Mutating a nanobody against a lactoylglutathione lyase family enzyme

A tryptophan, with its broad double ring, is the most distinctive residue of this site, a stretch of strands and loops that also carries isoleucines, serines and glutamates. The target is a catechol 2,3-dioxygenase-like lactoylglutathione lyase family enzyme from Actinomycetota, and the binder is a nanobody of 124 residues.

Target sequence: MPLTELSTVVVPVRDQAAALAFYTGTLGLEKISDFTYDTGERWLEVAPPGQIISLCLVASEVTGVETGIAVCSDDLPGDLERFRAAGARVDDAPLEPGVVVVWAGAPLAGRPPQFRVWDPDGNSLLIVAQVP

Starting nanobody: QVQLVETGGGLVQPGGSLRLSCTASGFTSRKYNDNWVRQAPGKGLEWLSGINRLGAATSYADSVKGRFTISRDNAKNTLYLQMNSLQPDDTAVYFCARSLKFTEDMDPEDFDYWGQGTQVTVSS

Backbone model:
């Protein structure tokens, strides 16, 4: 099979340095790739520690995307409060099952417990409780 | 099981050249970046050079810039380090190592997989 594995998901950001601070400092992701091409463009990736799939933070004038990216949390209430305390925009509470919320073109089930978080450029991600 | 195996070490006179090879096997992901690290007698680990998984970017420690060249042959799944103008203080065990990270300053503690090493001795 010529296709091998999922690699990266693009997140458009206005300022890569500011975005890096949010994704590593607030969300707790790790910078895993950072280099500059000869043409001046910066290639910047973040991911949870040890993970293969990464988010590529790409400089863009068009931001505020419902990314469709879901990231698991092993302490969902704790992460919600931690992100809020750090100043991030998050849902007021985990989404209610049975209430239709359309995000990234699809309805969210609210199961398992989940909430959205927004980066400084208005892009949103879904944080989902990891069930043991 | 994943494995990294270095070859090409040996004894060389000052000013000489060697090419090290590292063959990778058993890896299921292609997202790992390749690196060379050395450990001189009685010293800590020193990162030398890295090449990202796509071959689009390389990086070098200041101590080896201009003398060492990292490269890959993807068809053979083999990493190389061409070492020129070798001096006695290049004497060390040389390791290949893999990380999911590729940044300007790699820390040896960032590497997930290591080869067993190959000895390079530069002596007249």

Every structure and change in binding described here is a computer prediction, not an observation. Numbering runs sequentially along each chain and follows no antibody scheme.

The starting nanobody uses all three binding loops: CDR1 meets target E5, S7, I52 and S54, CDR2 reaches target S7 and F35, and CDR3 lies along the target strand from E30 to F35. Each step makes one mutation in the template, meaning the best design so far, and is judged against it.

Step 1. Problem: Could you say whether R30W is a favourable change for binding? Solution: It is predicted to be neutral, so the template stays. This CDR1 position hydrogen-bonds to target E5 through its backbone, which tryptophan can do just as arginine does. Binder R53 loses its hydrogen bond to target S7, with no evident net cost.

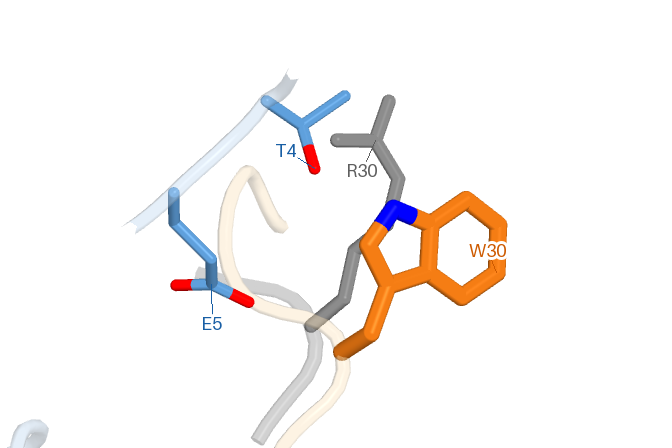
R30W beside target T4 and E5, with the old side chain in gray, the new one in orange and target residues in blue. Only one of the repeated predictions is pictured each time, with dashes for its possible hydrogen bonds; the text follows the consensus of the predictions, so the two can differ.

Step 2. Problem: Would R30G strengthen the binder's grip? Solution: Yes, predicted binding strengthens, and G30 enters the template. The backbone bond to target E5 survives, while binder R53 lets go of target S7 and binder L100 leaves target G50. These contacts do not explain the gain, though glycine may let the loop bend more comfortably.

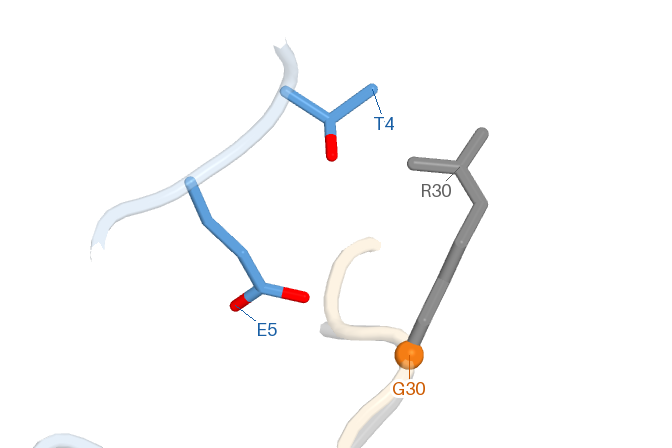
R30G, shown with target T4 and E5.

Step 3. Problem: Is S29R bad news for binding? Solution: Yes, predicted binding suffers greatly, and S29 stays. The small CDR1 serine hydrogen-bonds to target E5, whereas the arginine variant cannot be placed reliably on the target. A positive charge might seem to suit a glutamate, but the long side chain probably lacks room.

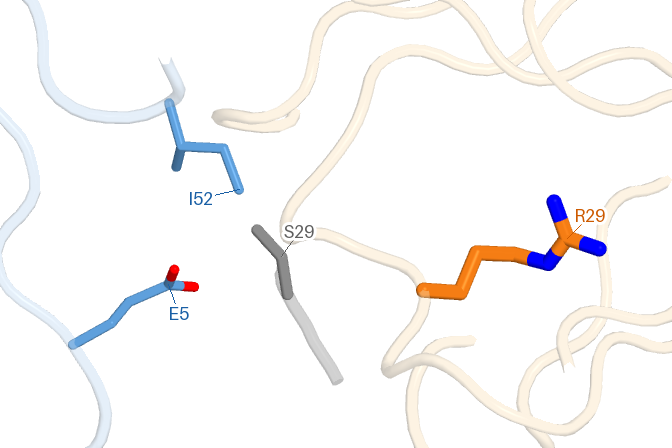
S29R laid onto the earlier design's pose, with target E5 and I52.

Step 4. Problem: Is K31T a favourable mutation? Solution: No, it is predicted to be highly unfavourable and is dropped. Binder K31, in CDR1, hydrogen-bonds to target S54 and to the backbone of target S7 and I52, and also rests against those last two residues. With threonine, no dependable binding arrangement emerges. Its short, branched side chain presumably cannot reach the lysine's partners.

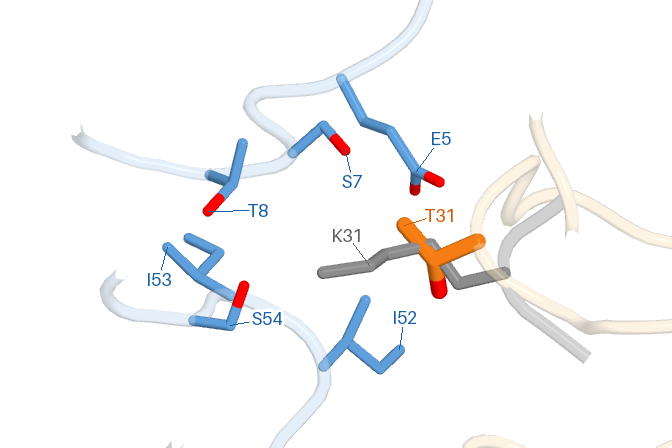
K31T among target residues including S7, I52 and S54.

Step 5. Problem: Would K101Y tighten the hold on the target? Solution: No, computed binding stays roughly where it was, and the template keeps K101. This CDR3 lysine lies against target E30 and I32 and forms a salt bridge with E30. Tyrosine keeps the packing and substitutes a hydrogen bond, suggesting that the charge is dispensable. Elsewhere, binder K31 gains a salt bridge to target E45, and binder L100 slips off target I52.

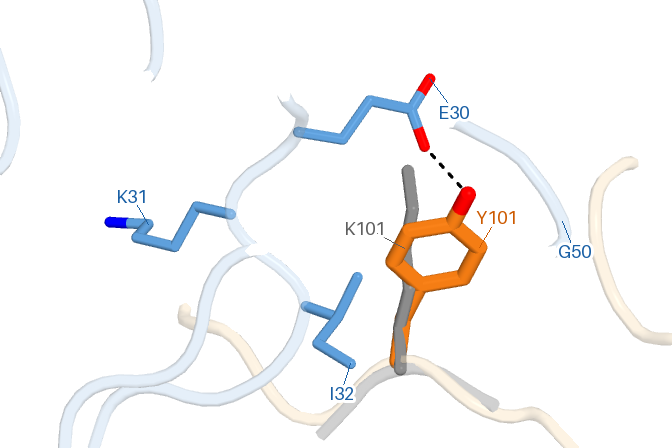
K101Y with the target's E30, K31, I32 and G50.

Step 6. Problem: Does K31E spell trouble for binding? Solution: Yes, predicted binding falls sharply, so the lysine is kept. Its hydrogen bonds to target S7, I52 and S54 give way to a complex too uncertain to interpret. Lysine donates hydrogen bonds, while a negatively charged glutamate can only accept them, a likely mismatch with backbone oxygens.

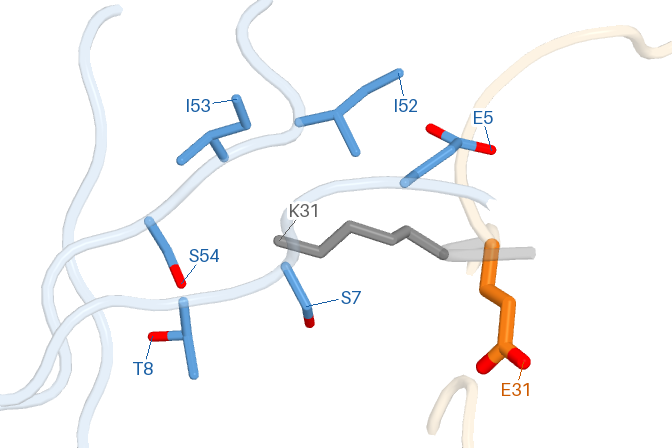
K31E in a view that includes target S7, I52 and S54.

Step 7. Problem: May I ask whether E104K favours binding? Solution: It is predicted to be neither favourable nor harmful, and is not carried forward. Neither residue makes a lasting contact with the target from this CDR3 position, which probably explains why reversing the charge matters so little.

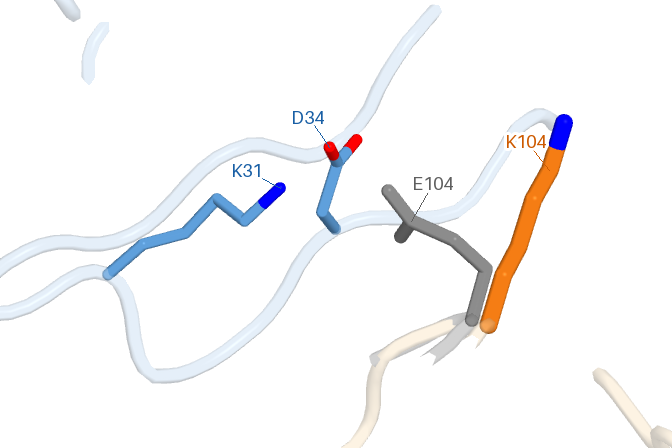
E104K with the target's K31 and D34.

Step 8. Problem: Would K31M give a firmer grip? Solution: No, the modelled grip weakens, and the template is unchanged. Methionine still nestles against target S7 and I52, but makes none of the lysine's hydrogen bonds to their backbone or to target S54. A long side chain appears to do part of the job, with the charged tip supplying the rest.

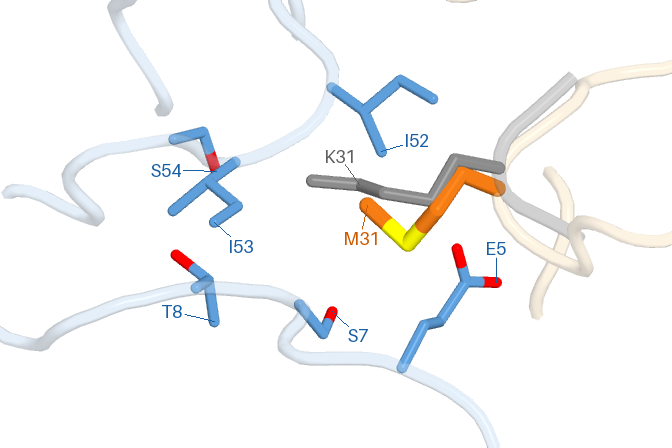
K31M, with target S7, I52 and S54 among the residues drawn.

Step 9. Problem: Frankly, is R53G bad for binding? Solution: No, the prediction is neutral news, and R53 remains. In the template this CDR2 arginine forms a salt bridge with target E45, while glycine has no persistent contact. The bridge seems to be worth little overall, perhaps because pairing the charges means pulling them away from water.

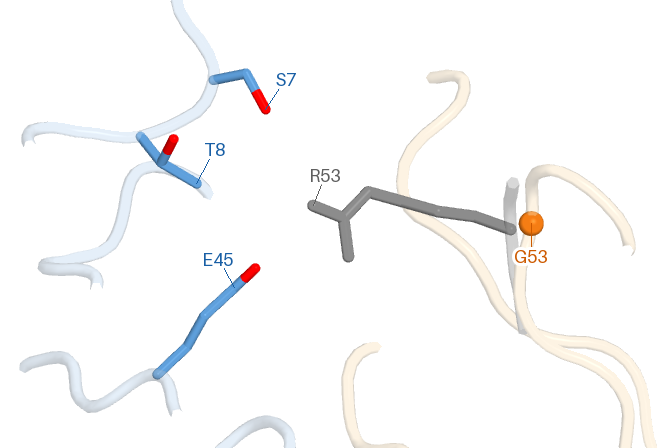
R53G near target S7, T8 and E45.

Step 10. Problem: Does R53K count as a favourable change? Solution: No, it is computed to be unfavourable and is set aside. Lysine keeps the charge with which arginine pairs with target E45, yet the variant finds no trustworthy placement. Since glycine gives up that salt bridge without penalty, the contacts do not explain this result.

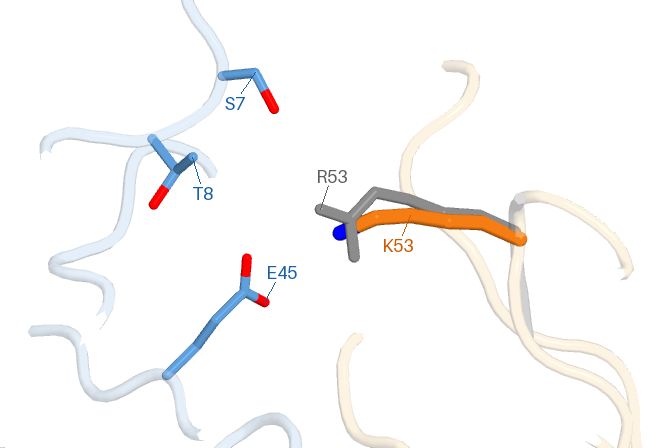
R53K alongside target S7, T8 and E45.

Step 11. Problem: Would G30H strengthen binding? Solution: No, predicted binding holds about level, and G30 stays. Histidine makes the same backbone hydrogen bond to target E5, as every residue tried here does. Because it matches glycine, flexibility unique to glycine is unlikely to be the whole reason for the earlier gain over arginine.

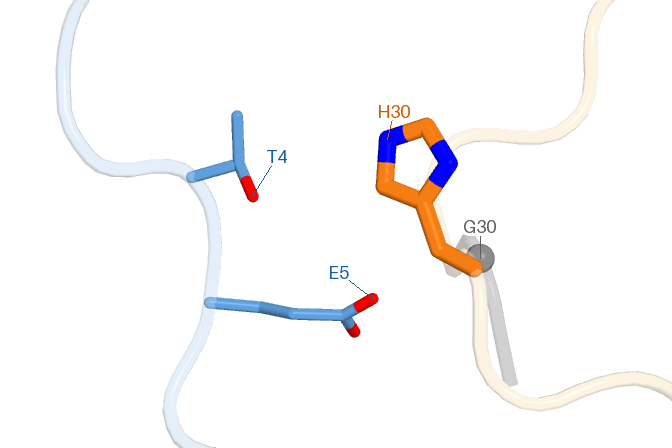
G30H next to target T4 and E5.

Step 12. Problem: Is S29F bad news at the interface? Solution: Yes, binding is expected to suffer badly, so the serine is retained. Phenylalanine has no hydroxyl to offer target E5, and the variant's position on the target is unresolved. Together with the arginine result, this suggests that the spot cannot accommodate bulk.

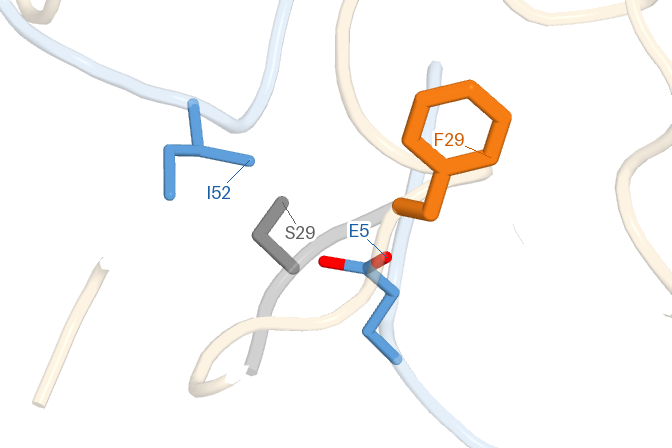
S29F overlaid on the earlier design's pose, with target E5 and I52.

Step 13. Problem: Could you tell me whether N52F is favourable? Solution: Yes, the prediction is favourable, and F52 joins the template. The CDR2 asparagine only grazes target F35, whereas phenylalanine settles against both F35 and W43 of the target. Binder Y32 also comes to rest on target I52. Burying a nonpolar ring against aromatic neighbours plausibly accounts for the gain.

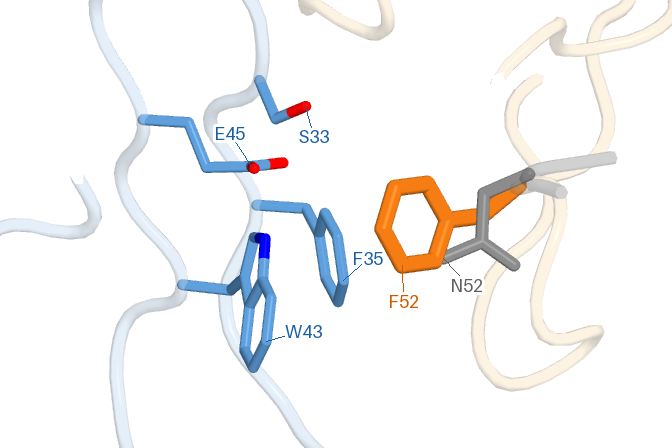
N52F with target S33, F35, W43 and E45.

Step 14. Problem: Would S29P improve the grip? Solution: No, it weakens the predicted grip and is discarded. Proline loses the serine's hydrogen bond to target E5 and makes no stable contact in its place. Binder G30 also loses its backbone bond to target E5, and binder K31 its bond and packing with target S7. The rigid proline ring seems to shift its neighbours in CDR1.

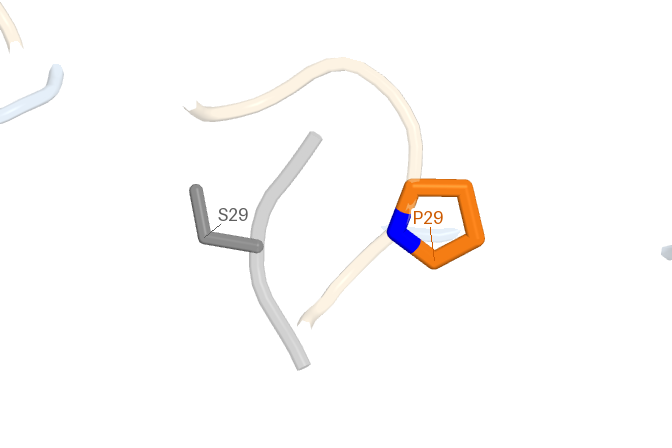
S29P, with the old binder laid onto the new pose and no target residue drawn.

Step 15. Problem: Plainly put, does R53Y hurt binding? Solution: No, it is good news: predicted binding rises, and the template takes Y53. The salt bridge to target E45 is exchanged for a hydrogen bond to target S7. Binder L54 now leans on target W43, while binder Y32 leaves target I52. The benefit may come partly from how tyrosine seats the neighbouring leucine.

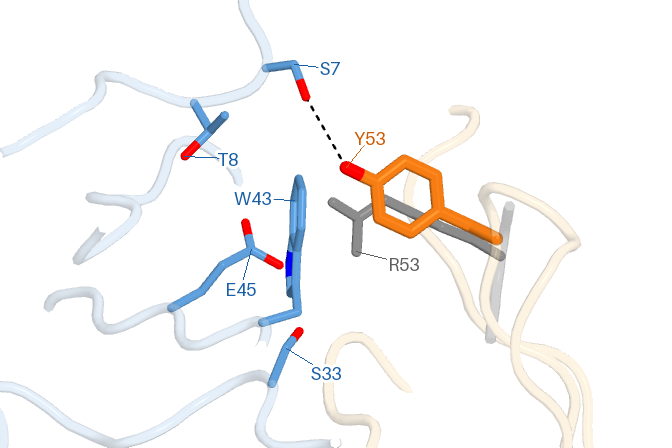
R53Y amid target S7, T8, S33, W43 and E45.

Step 16. Problem: Is L54F favourable for binding the target? Solution: It comes out neutral in the prediction, so L54 stays. Leucine and phenylalanine both press against target W43 from CDR2, and an added contact between binder F52 and target S33 brings no clear benefit. Leucine apparently supplies enough nonpolar surface already.

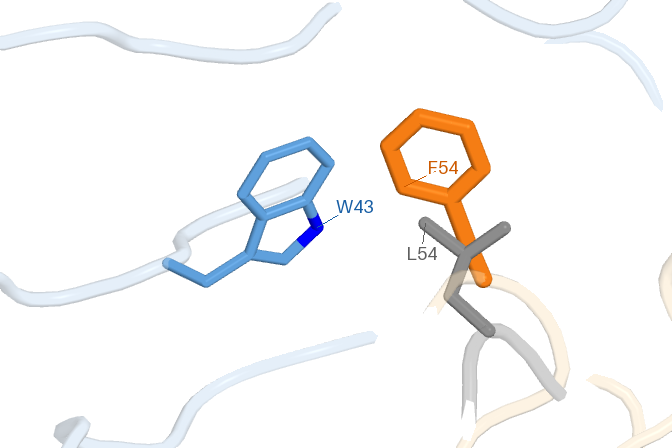
L54F beside target W43.

Step 17. Problem: Would F52L make the binder hold more tightly? Solution: No, the computed hold loosens, and F52 is kept. Leucine still touches target F35 but no longer reaches target W43, and binder L54 loses that tryptophan too. The larger, flat ring seems better able to span both aromatic residues.

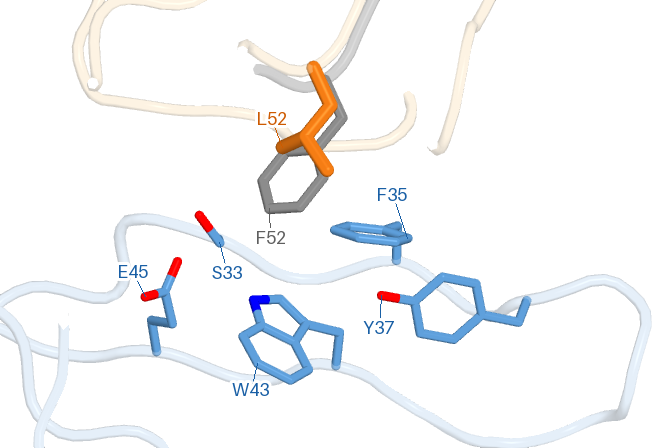
F52L with target residues including F35, Y37 and W43.

Step 18. Problem: Is A56D bad news for binding? Solution: No, modelled binding rises, and D56 is carried forward. The CDR2 alanine scarcely brushes target Y37, while aspartate lies against it and forms a hydrogen bond. A carboxylate is a good partner for a tyrosine hydroxyl, which probably outweighs the lost bond between binder Y53 and target S7.

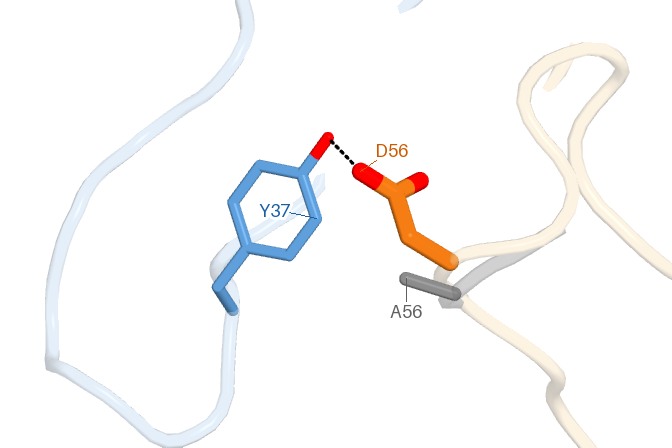
A56D beside target Y37.

The best design overall combines R30G, N52F, R53Y and A56D. It is predicted to bind far better than the starting nanobody, and its interface is modelled with confidence.

Final nanobody: QVQLVETGGGLVQPGGSLRLSCTASGFTSGKYNDNWVRQAPGKGLEWLSGIFYLGDATSYADSVKGRFTISRDNAKNTLYLQMNSLQPDDTAVYFCARSLKFTEDMDPEDFDYWGQGTQVTVSS

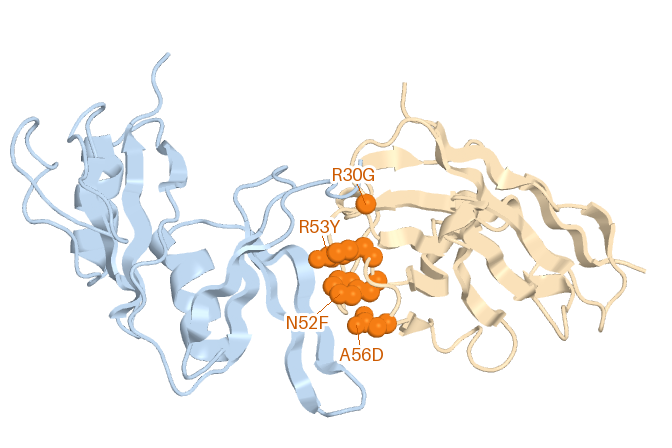
The whole final complex, with the target in pale blue, the binder in pale orange and the side chains that differ from the start as orange spheres.

What does this target want from a binder? In CDR1, the predictions favour a small hydrogen-bonding serine at 29, facing target E5, and a lysine at 31 that reaches target S7, I52 and S54. Binder position 30 makes its contact through the backbone, with glycine or histidine preferred to arginine.

In CDR2, they favour side chains that engage the target's aromatic patch: phenylalanine at 52 across target F35 and W43, leucine or phenylalanine at 54 against target W43, and aspartate at 56 for target Y37. Tyrosine is the best residue tried at binder position 53, and in the final model it hydrogen-bonds to target E45.

In CDR3, either lysine or tyrosine at 101 serves against target E30 and I32, and position 104 accepts either charge. Binder F102 pairs its backbone with target I32 and D34 and joins binder A57 on target F35, while binder L100 covers target I52, though no step tests these three positions.

The predictions argue against bulk or proline at binder position 29, giving up the lysine at 31, a smaller side chain in place of the ring at 52, and lysine at 53.